# An antibody Fv against a polymerase beta nucleotidyltransferase domain

The target is a polymerase beta nucleotidyltransferase domain-containing protein from Acidobacteriota.

Target sequence: MKMATGFIDKDAVLAARNLLRSMGATQVFIFGSAAKGRLRPDSDVDMAATGLPSQVYFSAVSKASDLLGRPVDLVDLDEPTPLVGYLLASGELVRVE

Starting heavy (HC) and light (LC) variable domains, each numbered sequentially: VH: QVQLVQSGAEVKKPGSSVKVSCKASGGIISAFLISWVRQAPGQGLEWMGWINLLADMTNYAQKFQGRVIITADESSNTAYMELNSLKSEDTAVYYCAKLFLDDDDDDDDVDDDDYEIWGQGTMVTVSS VL: DIVLTQTPLSLPVSLGDQASISCRSSQSVVDYYGLGALHWYLQKPGQSPKLLIYKVSNRASGVPDRFSGSGSGTDFTLKISRVEAEDLGVYFCSQLDYGLRLTFGAGTKLELK

Predicted structure:
Amino acid sequence: MKMATGFIDKDAVLAARNLLRSMGATQVFIFGSAAKGRLRPDSDVDMAATGLPSQVYFSAVSKASDLLGRPVDLVDLDEPTPLVGYLLASGELVRVE
Amino acid sequence: QVQLVQSGAEVKKPGSSVKVSCKASGGIISAFLISWVRQAPGQGLEWMGWINLLADMTNYAQKFQGRVIITADESSNTAYMELNSLKSEDTAVYYCAKLFLDDDDDDDDVDDDDYEIWGQGTMVTVSS
Amino acid sequence: DIVLTQTPLSLPVSLGDQASISCRSSQSVVDYYGLGALHWYLQKPGQSPKLLIYKVSNRASGVPDRFSGSGSGTDFTLKISRVEAEDLGVYFCSQLDYGLRLTFGAGTKLELK
Repeated sequence: MKMATGFIDKDAVLAARNLLRSMGATQVFIFGSAAKGRLRPDSDVDMAATGLPSQVYFSAVSKASDLLGRPVDLVDLDEPTPLVGYLLASGELVRVE
Repeated sequence: QVQLVQSGAEVKKPGSSVKVSCKASGGIISAFLISWVRQAPGQGLEWMGWINLLADMTNYAQKFQGRVIITADESSNTAYMELNSLKSEDTAVYYCAKLFLDDDDDDDDVDDDDYEIWGQGTMVTVSS
Repeated sequence: DIVLTQTPLSLPVSLGDQASISCRSSQSVVDYYGLGALHWYLQKPGQSPKLLIYKVSNRASGVPDRFSGSGSGTDFTLKISRVEAEDLGVYFCSQLDYGLRLTFGAGTKLELK
């Protein structure tokens, strides 16, 4: 039974997305277990964004975590890291709408 | 199975523009990163750029920066590559492709992301 | 910017020969789900390129076991143990960097003597 592992509060995710956009993000996504409906109660939420200025990154992570009530791992899609390349090419990103 | 079907061959004059289309079937264009590659007659493969429509991101090879515009339209499920200010050296076959990535997440995924898919190619000839 | 240097550029063979193609990368590669790793393509006359070997040594679906890839660091090799007529064409090595920029070698034409 995998019931409870998939649920994330949609209103909280939308609030986190709106926060990130107010701080400069142009697109906001989730990926990983949250996007697949497999989020455990103690898991971090994997998020990604385009357009977020690097100088607000720490504050953005902190505030988004507060809104979700759990730690957020926020990936900057504008950086050419291996994880970013994988996320952009793999189809794992789900836009927060 | 996903397929990429490209528009037909074109003959163009120097200084004009060409817009090649790449329509996806059996999948949704915004689910992929679409790469564009060209091959001049008797020559090798040359990467031009890519689009990820979902992230609204593009990247262009430096050689084509300022002359190439890559777009996509989710409603028609089609990616486009426009090359401006054409020169005779732009004569080539133009390909769109969805590249293979080794996805080690084996959750419920169908393996269509494990397949590399190339369009059939579009010959663009630039001559006076 | 990565540069891939293939040798030889032309490889004349007889059917049944063993063939060996080298690719040297200007930068050492680090694999992350295929990113940074070296791949091989075959392009037969009049066709689009087809993925042959991914991540140095893994055969793509449907590729016969007479094809093998090897190498590490900057030096990579594609081998064909017994060339068949369907293997004729141009072989490209390629590398997809973390920015998803695709680099190709110049190609090696495998052709009959």

All structures and binding effects here are predicted from computer models, not measured.

## The LC loops around target P82

The first design pairs HC D107S with LC Y98K. HC D107 has no lasting contact with the target, while LC Y98, in CDR-L3, lies against target T81 and P82. If the binder takes on both substitutions, its predicted engagement is severely impaired. No reliable binding pose emerges. Replacing a ring beside proline with a flexible, charged chain may be costly, though the HC change could also contribute. The starting design remains the reference, the best so far.

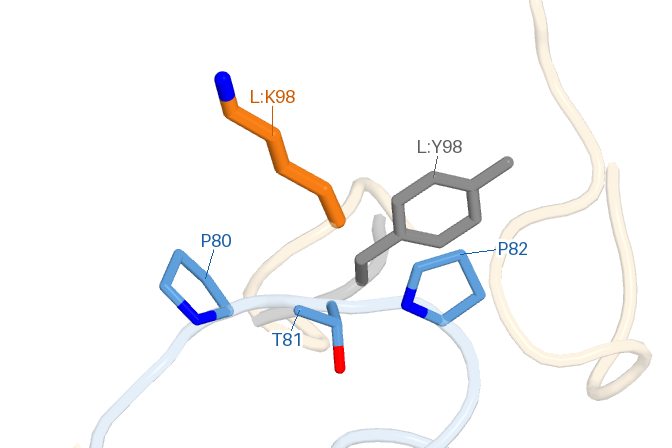
LC Y98K, overlaid on the earlier pose near target P80, T81 and P82, with the old side chain gray, the new one orange and target residues blue. Only one of the repeated predictions is pictured each time, with dashes for its possible hydrogen bonds; some don't hold up in repeat predictions, and the text doesn't count them.

The next design combines LC L35V with LC Y98F. LC L35 rests on G85 and Y86 of a target helix, and LC Y98 on target T81 and P82. The pair is predicted to be a large regression from the reference. Again the model cannot place the binder with confidence. Valine shortens the reach toward the helix and phenylalanine lacks the hydroxyl, and either loss might matter.

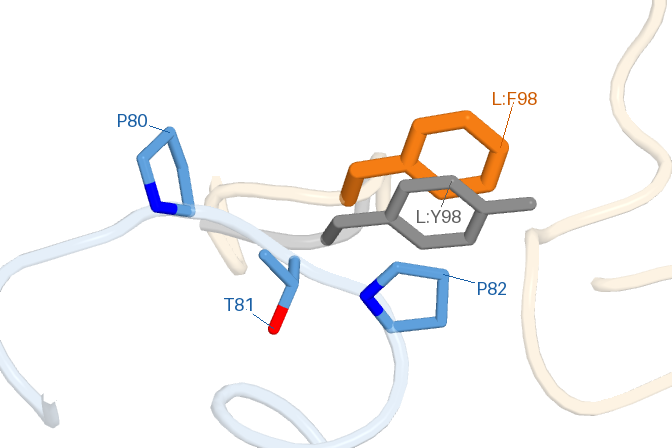
LC Y98F, overlaid on the earlier pose near target P80, T81 and P82.

## CDR-H1, CDR-H2 and the end of the target helix

HC D56N alters a CDR-H2 residue with no stable target contact. Should it be adopted, the target is expected to be held about equally tightly. The asparagine finds no partner either, which suggests that the charge here matters little. The reference stands.

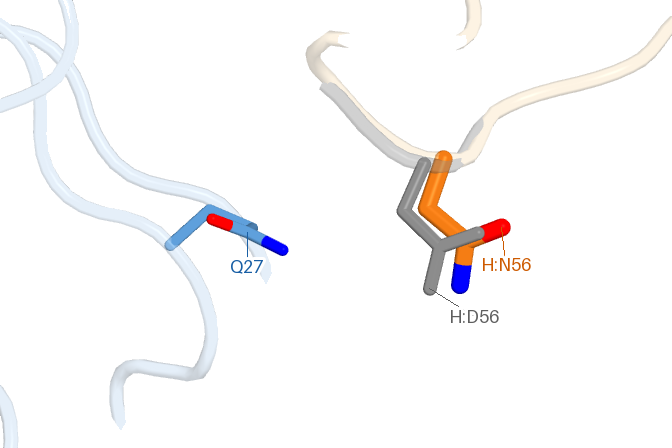
HC D56N beside target Q27.

HC L33I comes together with LC Y32R. HC L33 touches target L88 and A89, and LC Y32 covers target P82, L83 and Y86. In this variant, predicted recognition is far poorer than in the reference. No dependable pose is found. Isoleucine moves a branch next to the backbone, and arginine brings charge to a largely nonpolar patch, so both are plausible causes.

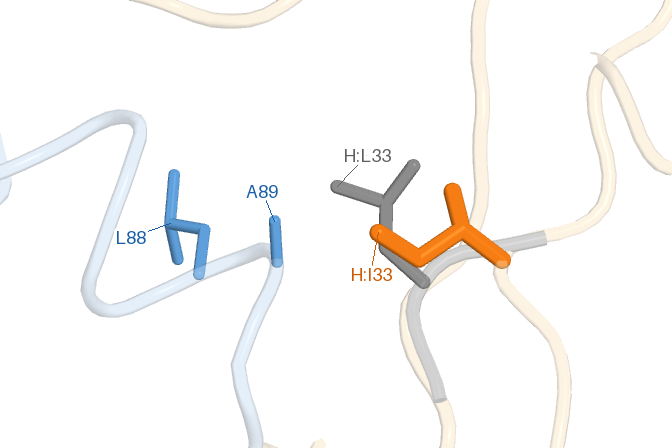
HC L33I with target L88 and A89.

Another design joins HC A31K to HC L99P. HC A31 only grazes target G91, and HC L99 has no persistent contact. With these substitutions, engagement is predicted to be enhanced, and both enter the reference. The lysine still only grazes G91 and the proline makes no steady contact, while packing against target L88 passes from HC L33 to HC N52. Proline may stiffen the base of CDR-H3, but the contacts do not single out either substitution.

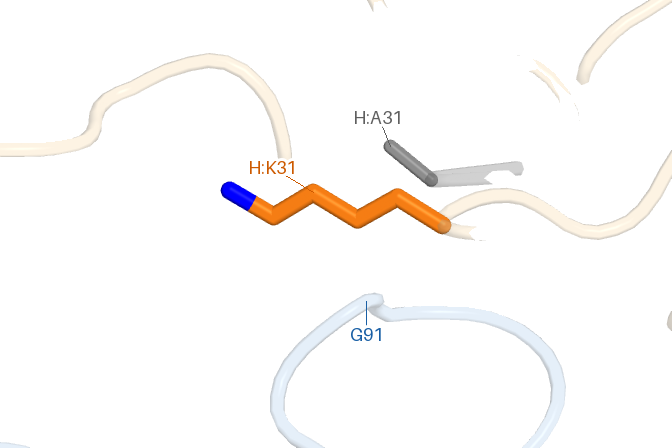
HC A31K next to target G91.

## The acidic CDR-H3 and nearby loops

HC D108Y replaces an aspartate that brushes target R38. The computed result is essentially no change from the reference, which is retained. The tyrosine settles on no target residue, so the fleeting approach to R38 seems to be worth little.

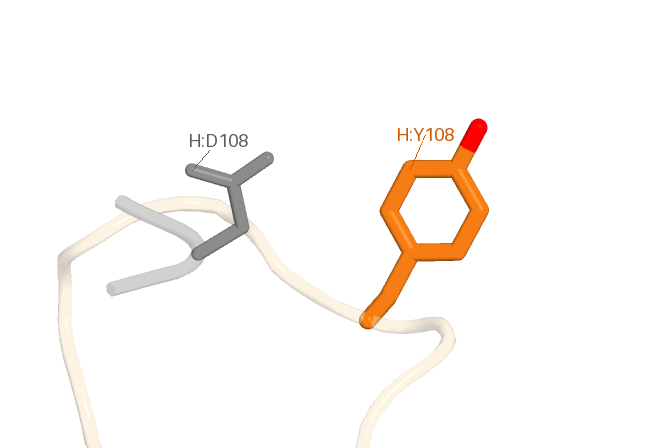
HC D108Y, with the earlier binder overlaid on the new pose and no target residue close enough to draw.

HC D108E is then paired with LC Y32H. HC D108 is marginally in touch with target R38, and LC Y32 spans target P82, L83 and Y86. Should both be adopted, the predicted hold is about as tight as before, and the reference stays. The glutamate remains marginal, and the histidine keeps only P82. Meanwhile HC D103 packs against target Y86 and hydrogen-bonds to it, and LC Y33 reaches P82. These neighbours may make up for the smaller ring.

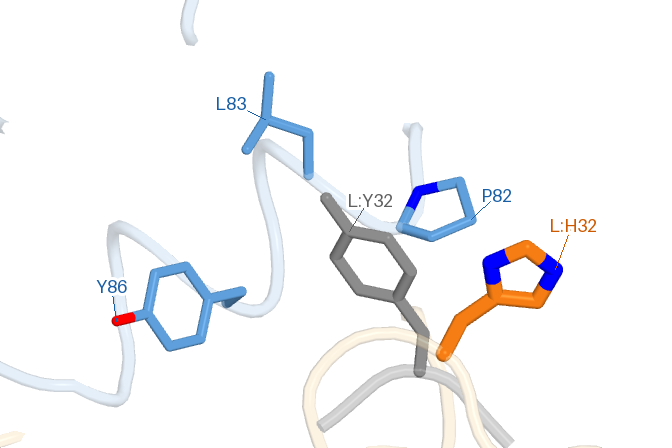
LC Y32H with target P82, L83 and Y86.

HC K31R and HC L33M both alter CDR-H1, where K31 skims target G91 and L33 rests on target A89. In this variant, modelled recognition is roughly equal to that of the reference, so neither is kept. HC R31 forms a backbone-to-backbone hydrogen bond with G91, with no evident benefit. Methionine preserves the A89 contact, probably because it is nonpolar and flexible enough to follow leucine's path.

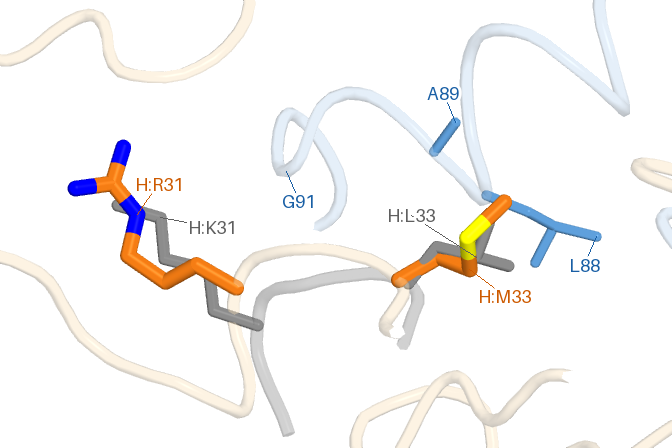
HC L33M and HC K31R with target L88, A89 and G91.

HC D102V changes a residue that lightly touches target Y86. If the binder takes it on, predicted engagement is enhanced, and this design becomes the reference. The valine has no steady target contact, so direct packing does not explain the gain. Removing a charge from a very acidic loop may ease internal repulsion or lower the cost of shedding water near the interface.

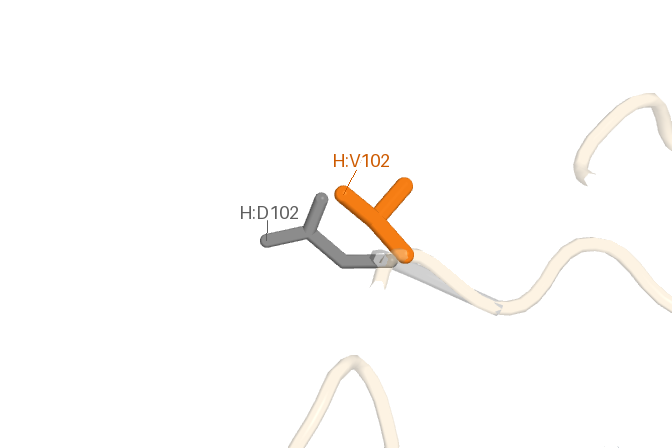
HC D102V, with no target residue close enough to draw.

HC L33I now appears alone, at a point where the leucine makes only glancing contact with target L88 and A89. It is predicted to be a regression from the reference and is dropped. The isoleucine does pack against A89, and HC K31 gains a backbone hydrogen bond with target G91, so the contacts do not account for the loss. Since methionine was tolerated in a paired design, branching next to the backbone may suit this site poorly.

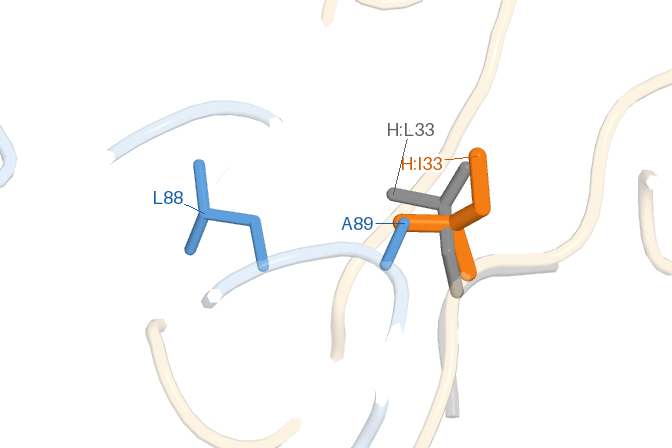
HC L33I as a single substitution, with target L88 and A89.

HC L53F accompanies HC D103E. The leucine sits at the fringe of target R95, and the aspartate at the fringe of target Y86. Should the pair be adopted, the target is expected to be held about as firmly, leaving the reference in place. The phenylalanine stays peripheral. The longer glutamate packs against Y86 and hydrogen-bonds to it, but also comes close to target E92, where repulsion between like charges may cancel the benefit.

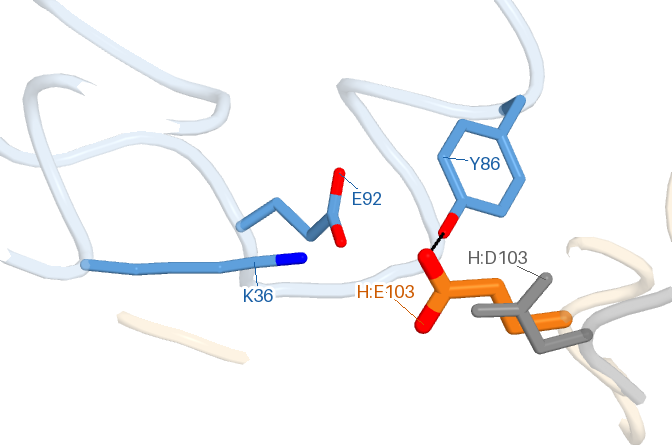
HC D103E with target K36, Y86 and E92.

## The helix face and the loop before it

HC N52S is combined with LC L100V. HC N52 packs against target L88 and hydrogen-bonds to its backbone, while LC L100 lies over target G85 and A89. In this variant, predicted recognition is much poorer than in the reference. The hydrogen bond disappears, the serine scarcely reaches L88 and the valine scarcely reaches G85. LC L35 also loses G85, although HC W50 picks up L88. Both shorter side chains appear to fall short of the helix, and their separate costs are unknown.

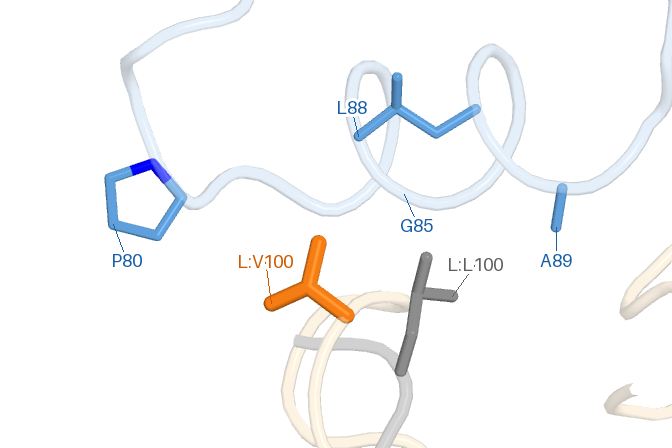
LC L100V with target P80, G85, L88 and A89.

HC L53M arrives with LC G99I. HC L53 grazes target R95, and LC G99 makes no regular contact. Together they are predicted to enhance engagement, and both are carried into the reference. The methionine remains peripheral, whereas the isoleucine packs against target P80, as LC Y98 now does too. LC Y33 gains target P82 and L83, while LC Y32 releases L83 and Y86. New nonpolar cover for P80 is a plausible explanation, though neither substitution is tested alone.

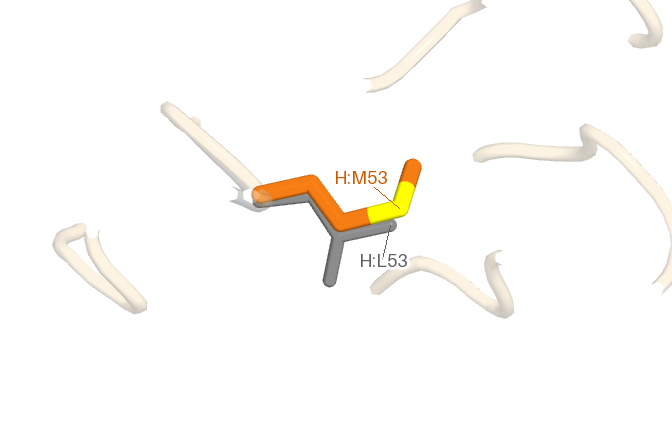
HC L53M, with no target residue close enough to draw.

LC Y32S removes a ring that by now rests only on target P82. The prediction is no appreciable change from the reference, which is kept. Serine still touches P82, and LC L100 gains target L88. With LC Y33 covering the same patch, a large side chain at LC position 32 seems dispensable.

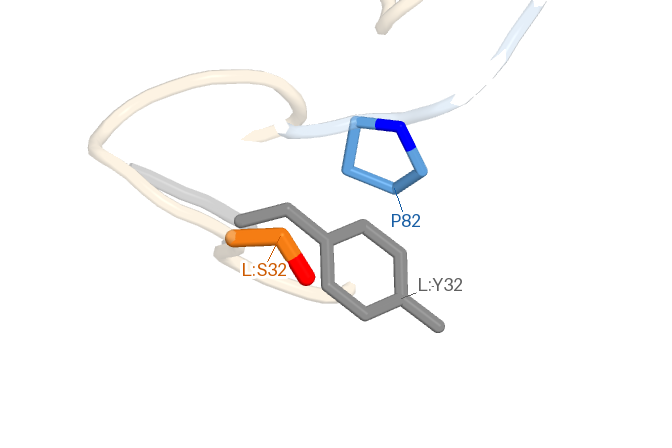
LC Y32S beside target P82.

LC Y33H alters that neighbour, which covers target P82, L83 and Y86. Should it be adopted, the modelled hold is about equally tight, and the reference is unchanged. Histidine keeps only Y86, and LC Y98 loses target P80 and T81. However, LC Y32 returns to L83 and LC L100 reaches target L88. The adjacent tyrosines of CDR-L1 appear able to stand in partly for each other.

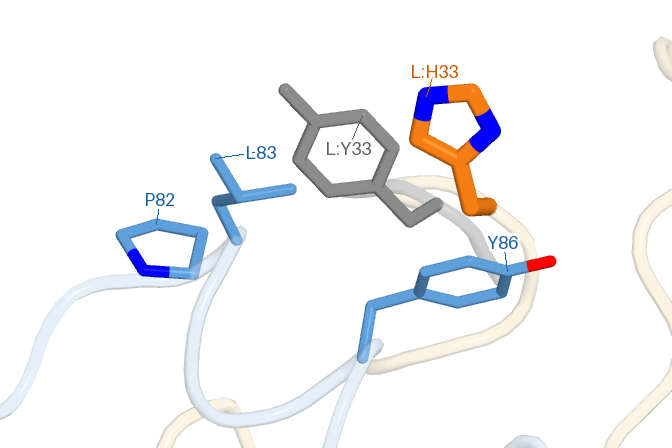
LC Y33H with target P82, L83 and Y86.

LC Y98W and LC L100F enlarge two CDR-L3 residues. The tyrosine lies along target P80, T81 and P82, and the leucine on target G85 and A89. In this variant, predicted recognition is poorer than in the reference, so both are discarded. The larger side chains touch the same target residues as before, while LC L35 loses target Y86. The added bulk may disturb the fit nearby, though which substitution is responsible is unresolved.

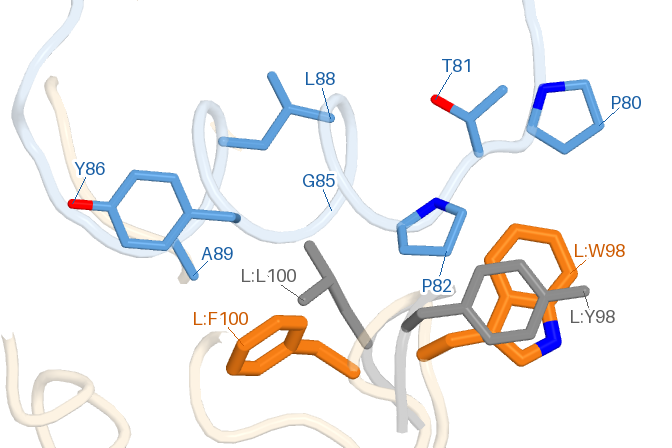
LC Y98W and LC L100F with target P80, T81, P82, G85, Y86, L88 and A89.

## The complex as a whole

The best design carries HC A31K, L53M, L99P and D102V, together with LC G99I. It is predicted to bind far better than the starting design, and its interface is modelled with confidence.

Its sequence is: VH: QVQLVQSGAEVKKPGSSVKVSCKASGGIISKFLISWVRQAPGQGLEWMGWINMLADMTNYAQKFQGRVIITADESSNTAYMELNSLKSEDTAVYYCAKPFLVDDDDDDDVDDDDYEIWGQGTMVTVSS VL: DIVLTQTPLSLPVSLGDQASISCRSSQSVVDYYGLGALHWYLQKPGQSPKLLIYKVSNRASGVPDRFSGSGSGTDFTLKISRVEAEDLGVYFCSQLDYILRLTFGAGTKLELK

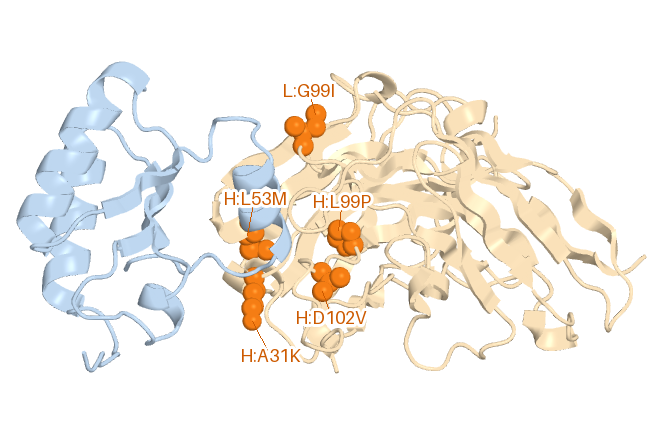
The whole final complex, with the target pale blue, the binder pale orange and side chains that differ from the start as orange spheres.

The predictions favor nonpolar cover along target P80 to S90. LC Y98 and I99 meet P80, and LC Y32 and Y33 share the patch around P82, where either alone can be made smaller. Medium-sized aliphatic side chains suit the small target residues G85 and A89, as supplied by LC L35, LC L100, HC L33 and HC L101. HC N52 adds a polar group long enough to reach the backbone of target L88.

Beside the helix, HC L54 packs against target F29, L93 and R95, HC M57 meets target L77 and L88, and HC E74 forms a salt bridge with R95. These positions were never varied, so their preferences are untested. In CDR-H3, the models prefer valine to aspartate at HC 102, whereas HC 56 and 108 tolerate the substitutions tried.

The clearest single substitution to avoid is HC L33I. The predictions also argue against shortening HC N52 or LC L35, resizing LC L100, replacing LC Y98 or placing arginine at LC 32, although each of these was seen only alongside another change. An added hydrogen bond to target Y86 brings no predicted gain when the acidic side chain making it also approaches target E92.